# Fitting a minibinder to a basic face of excinuclease ABC subunit C

A surface rich in lysine and arginine poses an awkward chemical problem. Acidic partners can form salt bridges with it, but must give up bound water to do so, while the long basic side chains also offer hydrocarbon stems to pack against. The site studied here, on excinuclease ABC subunit C from Bacteroidota, mixed such residues with tyrosines and a glutamate. All structures and binding effects below came from modelling, and none was measured.

Target sequence (possibly a single domain): MEIGVYILYCRNERFYVGSTNDLERRIFSHQNGYVKATKNILPIKLVAFIPCSDLKSARQFEYKIKKMKSRKYTEQLVLEYAV

Starting 94-residue minibinder: MSEKEKKMIKLALILVPITIEEMKKYVKENGLKDMDDEDIQKLALMQEMKVYNEESKKRKDKYSEKDMLNVDQMVQDYIEDNYDPSELKEILLQ

Here is the predicted structure of the unmutated complex.
């Protein structure tokens, strides 16, 4: 199991940022339409994963990325942490 | 699904409404002044951590620290799965 921040590329050409301690399970939930934020913008693709030491760090980084409201910053993270 | 997973899911479902009540208490005391969607999500995560800390202490004999962290993640996932920030905001102002 991996703890960290994940970035999805979605049908509407926007990114979705989330945090998890179980990447495989969380991506499965998105892909199957169980997640309200992404169910209407399927298909999604996992494009980046940023490992973190714990959930607290992952949640704090997720908040930082979202609060930046900067596609350029998110694109830089995708280039650095591409899966 | 393992018996252990069933117990963790059941516990997460108990903790979801407790977490929402903690969010409501926070809002009654502090308001939602100038909070955007990302701030609402952060509030939810803060209250999840508070509830996690309190409830994990009660259950050290039954659940490992790893199991309780998984339960905490299940609570986060449930809230993210079922609510967007505008829905949470409406619930919190009730």
């Amino acid at each position: 199991m991996e703890i960290g921040v994940y970035i999805l590329y979605c049908r509407n050409e926007r990114f979705y940022v989330g945090s998890t301690n179980d990447l495989e399970r969380r991506i499965f939930s998105h892909q199957n339409g169980y997640v309200k934020a992404t169910k209407n913008i399927l298909p999604i693709k996992l494009v980046a994963f940023i490992p973190c030491s714990d959930l607290k760090s992952a949640r704090q980084f997720e908040y930082k990325i979202k609060k930046m409201k900067s596609r350029k910053y998110t694109e830089q993270l995708v280039l650095e942490y591409a899966v | 699904m393992s018996e252990k997973e069933k117990k963790m899911i059941k516990l997460a479902l108990i903790l979801v409404p407790i977490t929402i009540e903690e969010m409501k208490k926070y809002v009654k005391e502090n308001g939602l002044k100038d909070m955007d969607d990302e701030d609402i999500q952060k509030l939810a995560l803060m209250q999840e951590m508070k509830v996690y800390n309190e409830e994990s202490k009660k259950r050290k004999d039954k659940y490992s620290e790893k199991d309780m962290l998984n339960v905490d993640q299940m609570v986060q996932d449930y809230i993210e799965d079922n609510y967007d920030p505008s829905e949470l905001k409406e619930i919190l102002l009730q």

Initially, binder helix 2 lay along the target helix bearing R59, Y63, K66 and K67. Binder helix 3 ran past target N21, R26 and R59 towards the loop carrying K36. Each mutant was built on the best design so far, the incumbent, and compared with it.

## Helix 2 and target Y63

M46K, in binder helix 2, made a far better predicted binder. The methionine had no steady target contact, whereas the lysine packed against target Y63, plausibly because its stem and charged tip both suit an aromatic ring. Nearby, binder E38 traded its packing on target Y63 and K66 for a salt bridge with target R14, binder D39 paired with target K69, and binder Q41 settled against target Y16. This mutant became the incumbent.

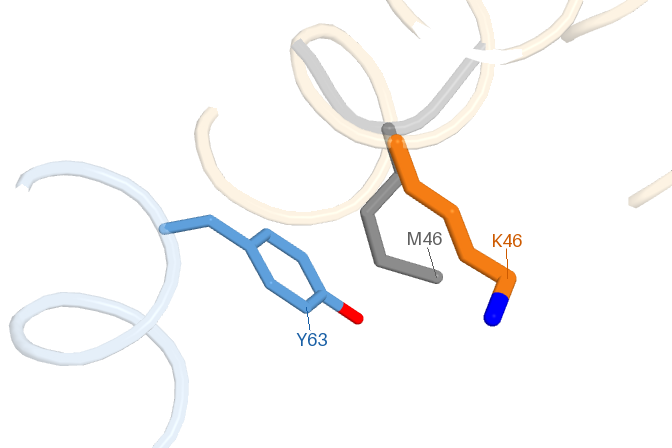
M46K beside target Y63, with the old binder laid onto the new pose, the old side chain gray, the new one orange and the target residue blue. Throughout, dashed lines are the polar contacts of just the one model drawn; only those that persist from model to model count as bonds in the text.

## Helix 3 and the flanking contacts

Q76R, in binder helix 3, left predicted binding about the same. The glutamine's hydrogen bond to target E62 became a salt bridge, and the arginine also hydrogen-bonded to target S19. It sat close to the positive charges of target R59 and K66, however, which may have cancelled the benefit. The incumbent stayed.

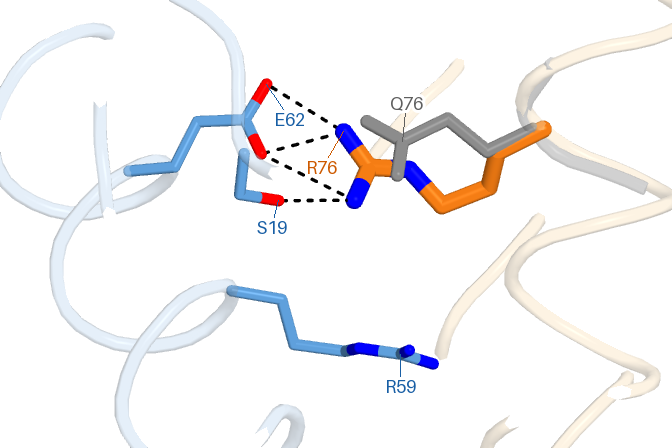
Q76R with target S19, R59 and E62.

With K42E and L69E together, the modelled interaction was essentially unchanged, and neither was kept. Binder K42 had packed against target Y63, K66 and K67; the glutamate still touched Y63 and formed a salt bridge with target K69. In helix 3, binder E69 retained the leucine's contact with target L55, but left target K56 and approached the like charge of target D54. Gains and losses may have balanced.

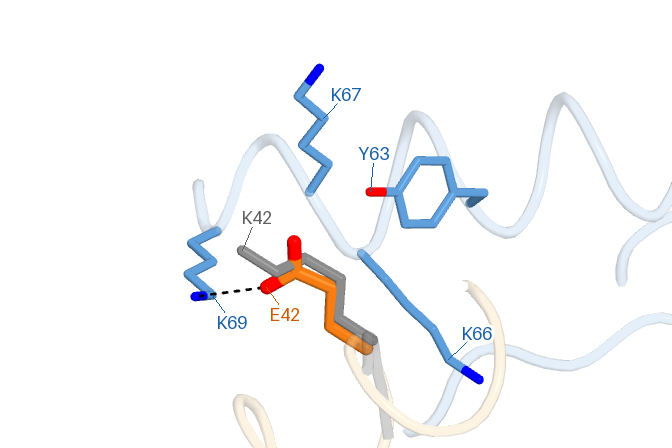
K42E with target Y63, K66, K67 and K69.

The helix 3 pair N70A and N82D was predicted to impair binding severely. Binder N70 had hydrogen-bonded to target N21, which an alanine side chain cannot do, while binder N82 had only grazed target K36. The mutant could not be placed reliably on the target, so its contacts were unknown and neither substitution could be singled out.

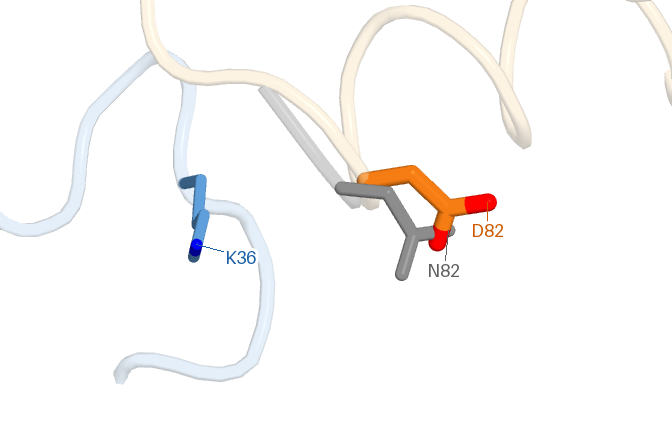
N82D near target K36, with the mutant laid onto the earlier design's pose.

Q76Y gave a much poorer predicted binder. The tyrosine preserved the hydrogen bond to target E62 and packed against target R59, but the binder shifted, and its E38 and D39 lost their salt bridges to target R14 and K69 as other contacts formed. Since arginine had been tolerated here, the trouble was perhaps the ring's rigidity more than its size.

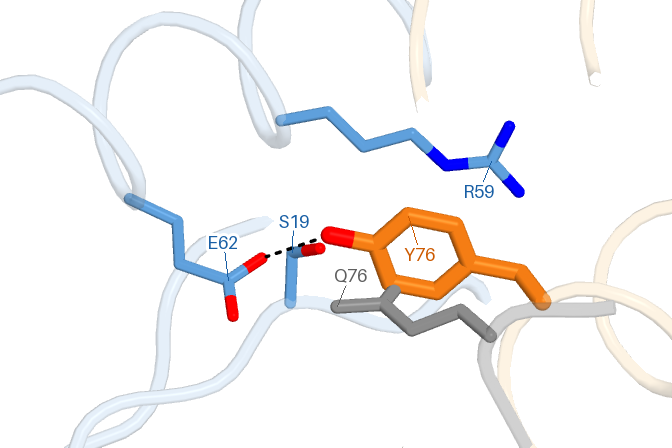
Q76Y with target S19, R59 and E62.

N82E alone made the modelled interaction much weaker. The glutamate packed against target K36, which the asparagine had scarcely reached, but formed no salt bridge. Farther away, binder K42 lost contact with target Y63 and K67, and binder D36 with target K69. The local contacts did not explain so large a drop, although both mutants with an acid at binder position 82 fared badly.

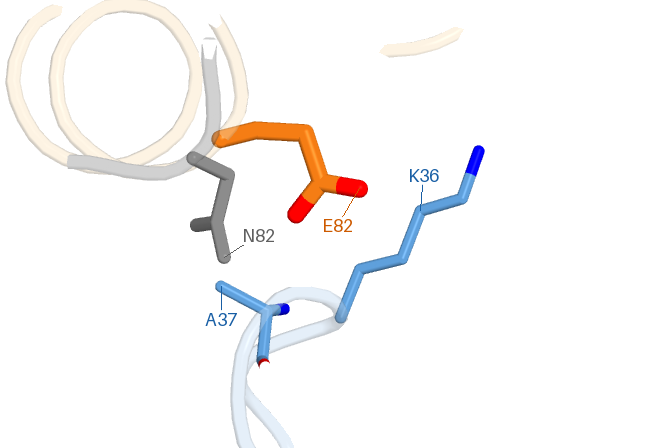
N82E with target K36 and A37, the old binder laid onto the new pose.

## Binder positions 41 to 48 and their helix 3 partners

Combining Q41L with K42Y in helix 2 was predicted to impair binding greatly. The original binder residues had rested against target Y16 and against target Y63, K66 and K67, respectively. Less polar replacements may have suited this charged edge poorly, but no dependable binding arrangement emerged to test that idea or separate their effects.

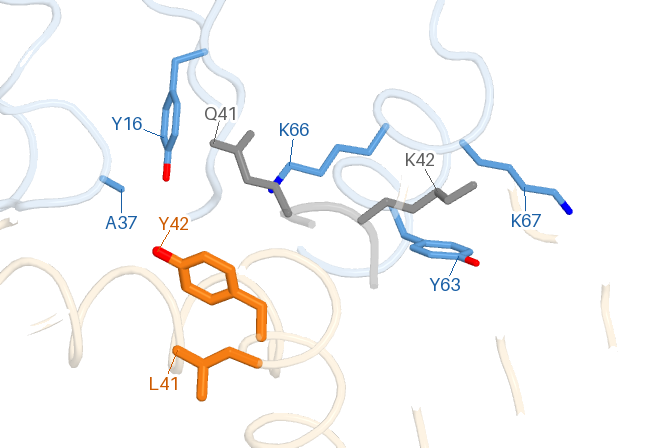
Q41L and K42Y with target Y16, Y63, K66 and K67, the mutant laid onto the earlier design's pose.

The K42L and E80Y mutant was a far poorer predicted binder. Binder L42 kept the lysine's packing partners. In helix 3, binder Y80 preserved the backbone hydrogen bonds to target K36 and A37, but gave up the glutamate's salt bridge to target R26 and hydrogen bond to target Y16, bonding to target K66 instead. Those losses may have outweighed relief from the like charge of target E62, though neither substitution was tested alone.

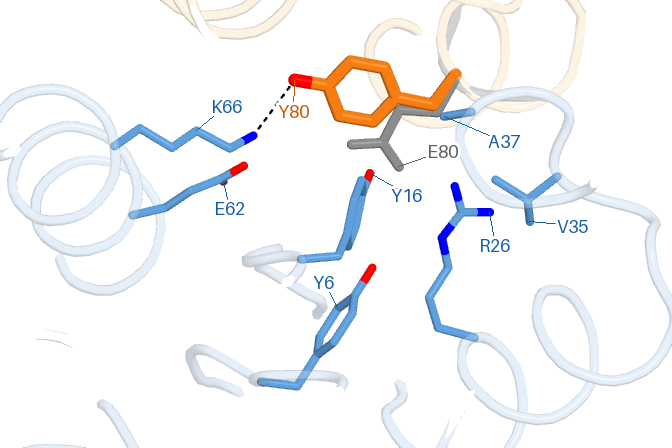
E80Y with target Y16, R26, A37, E62 and K66.

E48M made no appreciable difference to predicted binding and was not retained. Binder E48 had paired with target R59 in the starting design, but had no steady contact in the incumbent. The methionine found none either, so the position appeared to contribute little in this background.

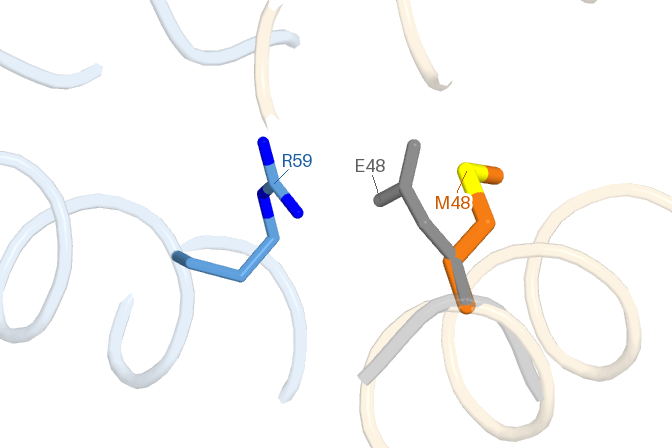
E48M near target R59.

## The acidic face of helix 3

K42E combined with D81I weakened the modelled interaction. Binder E42 maintained the lysine's packing and added a salt bridge to target K69. Binder I81 kept the backbone hydrogen bond to target K36 but lost the aspartate's salt bridge to target R26, and binder D77 stopped packing against that arginine. As K42E had been tolerated in another pairing, position 81 was the likelier cause, although this was not isolated.

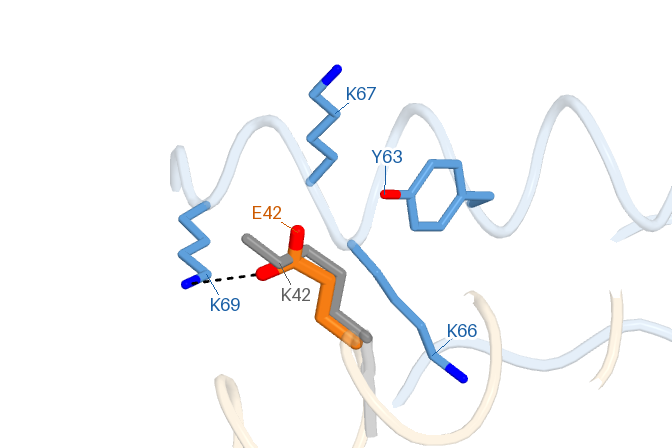
K42E with target Y63, K66, K67 and K69.

K42M with D81E also yielded a poorer predicted binder. Binder M42 packed much as the lysine had. Binder E81 preserved both the salt bridge to target R26 and the backbone bond to target K36, and additionally touched target V35. These contacts offered no clear explanation; the longer acid or the loss of the lysine's charge could have mattered.

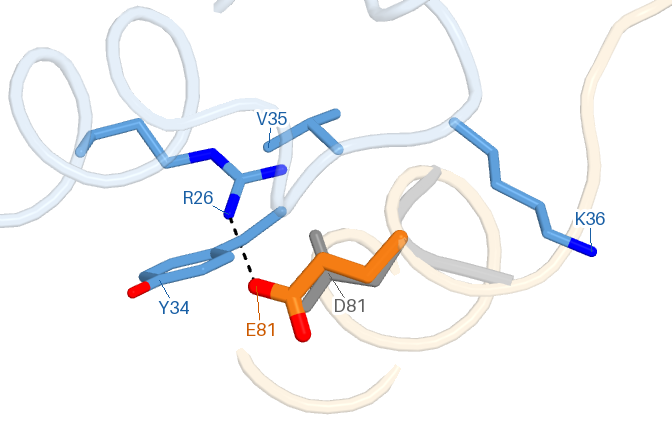
D81E with target R26, Y34, V35 and K36.

Predicted binding held about level with Q41D and D77T, and the incumbent remained. Binder residue 41 moved its contact from target Y16 to target K66. Binder D77 had packed against target R26 and formed a salt bridge with it, whereas the threonine only brushed it. Binder E80 and D81 may have satisfied that arginine sufficiently.

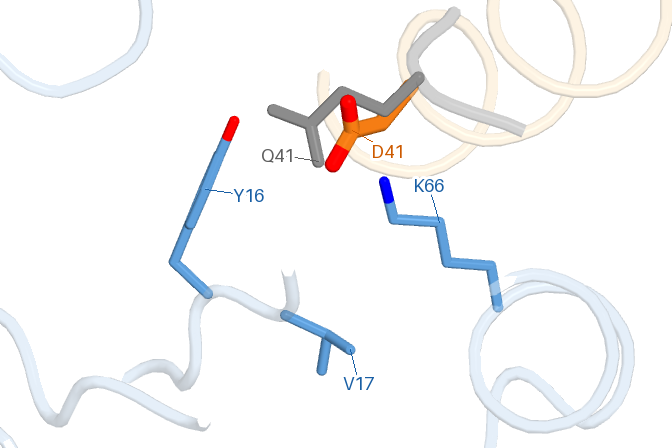
Q41D with target Y16, V17 and K66.

## Around target R59 and R26

D72R was predicted to impair binding sharply. Binder D72, in helix 3, had formed a salt bridge with target R59, while the arginine made only glancing contact with target L55. The binder shifted and lost helix 2 contacts with target R14, Y16 and K69. A long, positive side chain was probably hard to accommodate opposite R59.

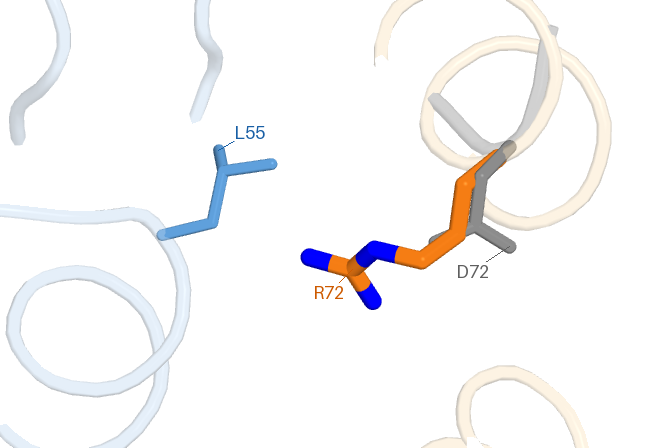
D72R near target L55, with the old binder laid onto the new pose.

D72N left the modelled interaction about as strong as before and was not adopted. The asparagine replaced the salt bridge with a hydrogen bond and packing against target R59. Taken with D72R, this suggested that a compact hydrogen-bond acceptor mattered more here than a full negative charge.

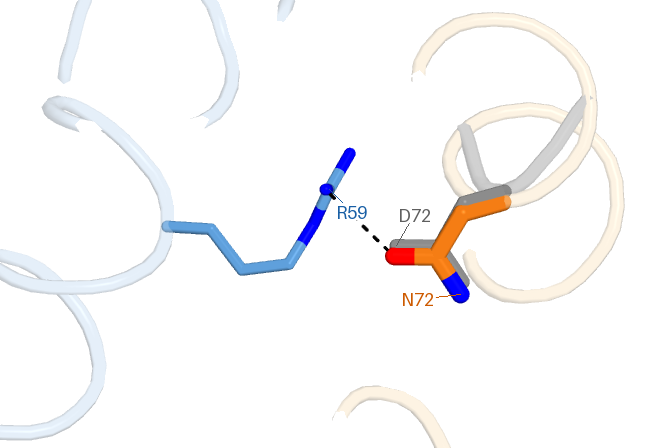
D72N with target R59.

L69D together with Q76R was predicted to improve binding. Binder D69 kept the leucine's contact with target L55 but left target K56. Binder R76 turned the hydrogen bond with target E62 into a salt bridge and packed against target R59, despite the nearby positive charges. Binder E48 regained its salt bridge to R59, and binder Q73 engaged target T20 and the backbone of target N21. Q76R alone had been neutral and L69D was never tried separately, so the gain could be credited only to the pair. This mutant became the incumbent.

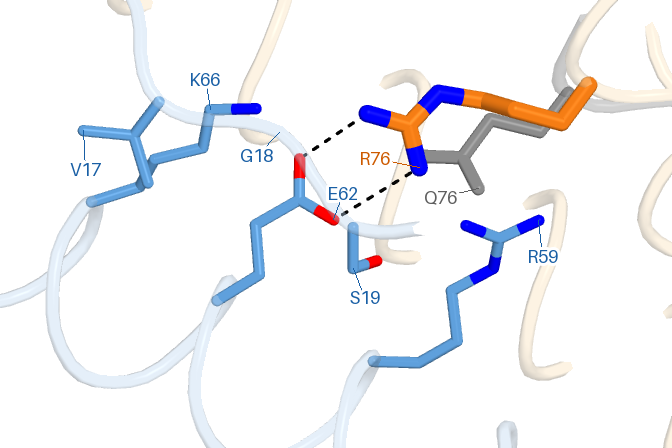
Q76R with target S19, R59, E62 and K66.

D81V produced a poorer predicted binder. Binder D81 had supplied a salt bridge to target R26 and a backbone hydrogen bond to target K36; the valine lost both and merely skimmed target Y34 and K36. Binder Q73 also let go of target T20 and N21. Every mutant altered at position 81, including the one with glutamate, had fared worse, suggesting that aspartate's short reach might matter alongside its charge.

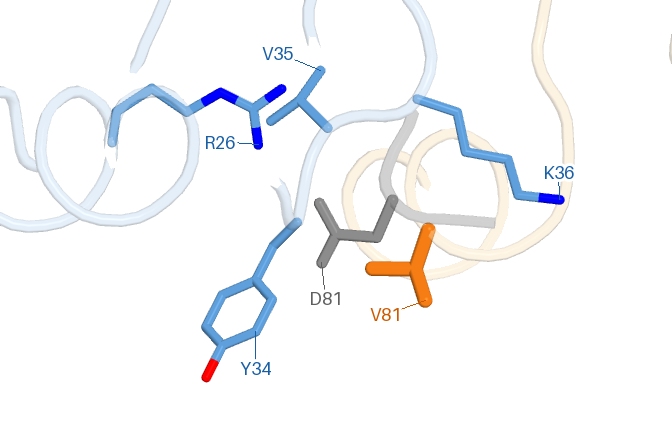
D81V with target R26, Y34, V35 and K36.

## What the target wanted from a binder

The best design carried M46K, L69D and Q76R. It was a far better predicted binder than the start, with a confidently modelled interface.

Final sequence: MSEKEKKMIKLALILVPITIEEMKKYVKENGLKDMDDEDIQKLALKQEMKVYNEESKKRKDKYSEKDMDNVDQMVRDYIEDNYDPSELKEILLQ

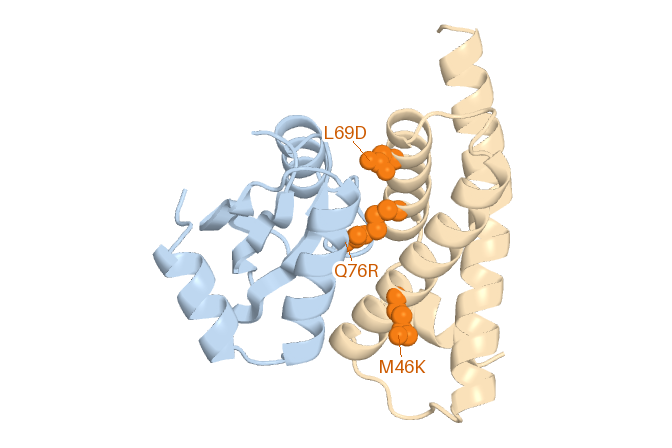
The final complex, with the target pale blue, the binder pale orange and the side chains that differ from the start shown as orange spheres.

On binder helix 2, the predictions favored lysine at 46 against target Y63, the clearest single gain. Binder K42, L45 and M49 supplied further packing along the same target helix, while binder D36 and D39 paired with target K69.

On binder helix 3, they favored a short acid or amide at 72 facing target R59, aspartate at 81 facing target R26, and D69 combined with R76, the arginine reaching target E62. Binder E80 and N70 looked worth preserving for their bonds to target R26 and N21, respectively, though each was changed only in a pair. Binder positions 48 and 77 appeared more forgiving.

The predictions disfavored arginine at binder position 72, tyrosine at 76, branched hydrophobic residues at 81, an acid at 82, and the L41 and Y42 combination. Overall, they favored polar side chains of suitable reach in specific places, and adding negative charge did not in itself improve predicted binding to this basic surface.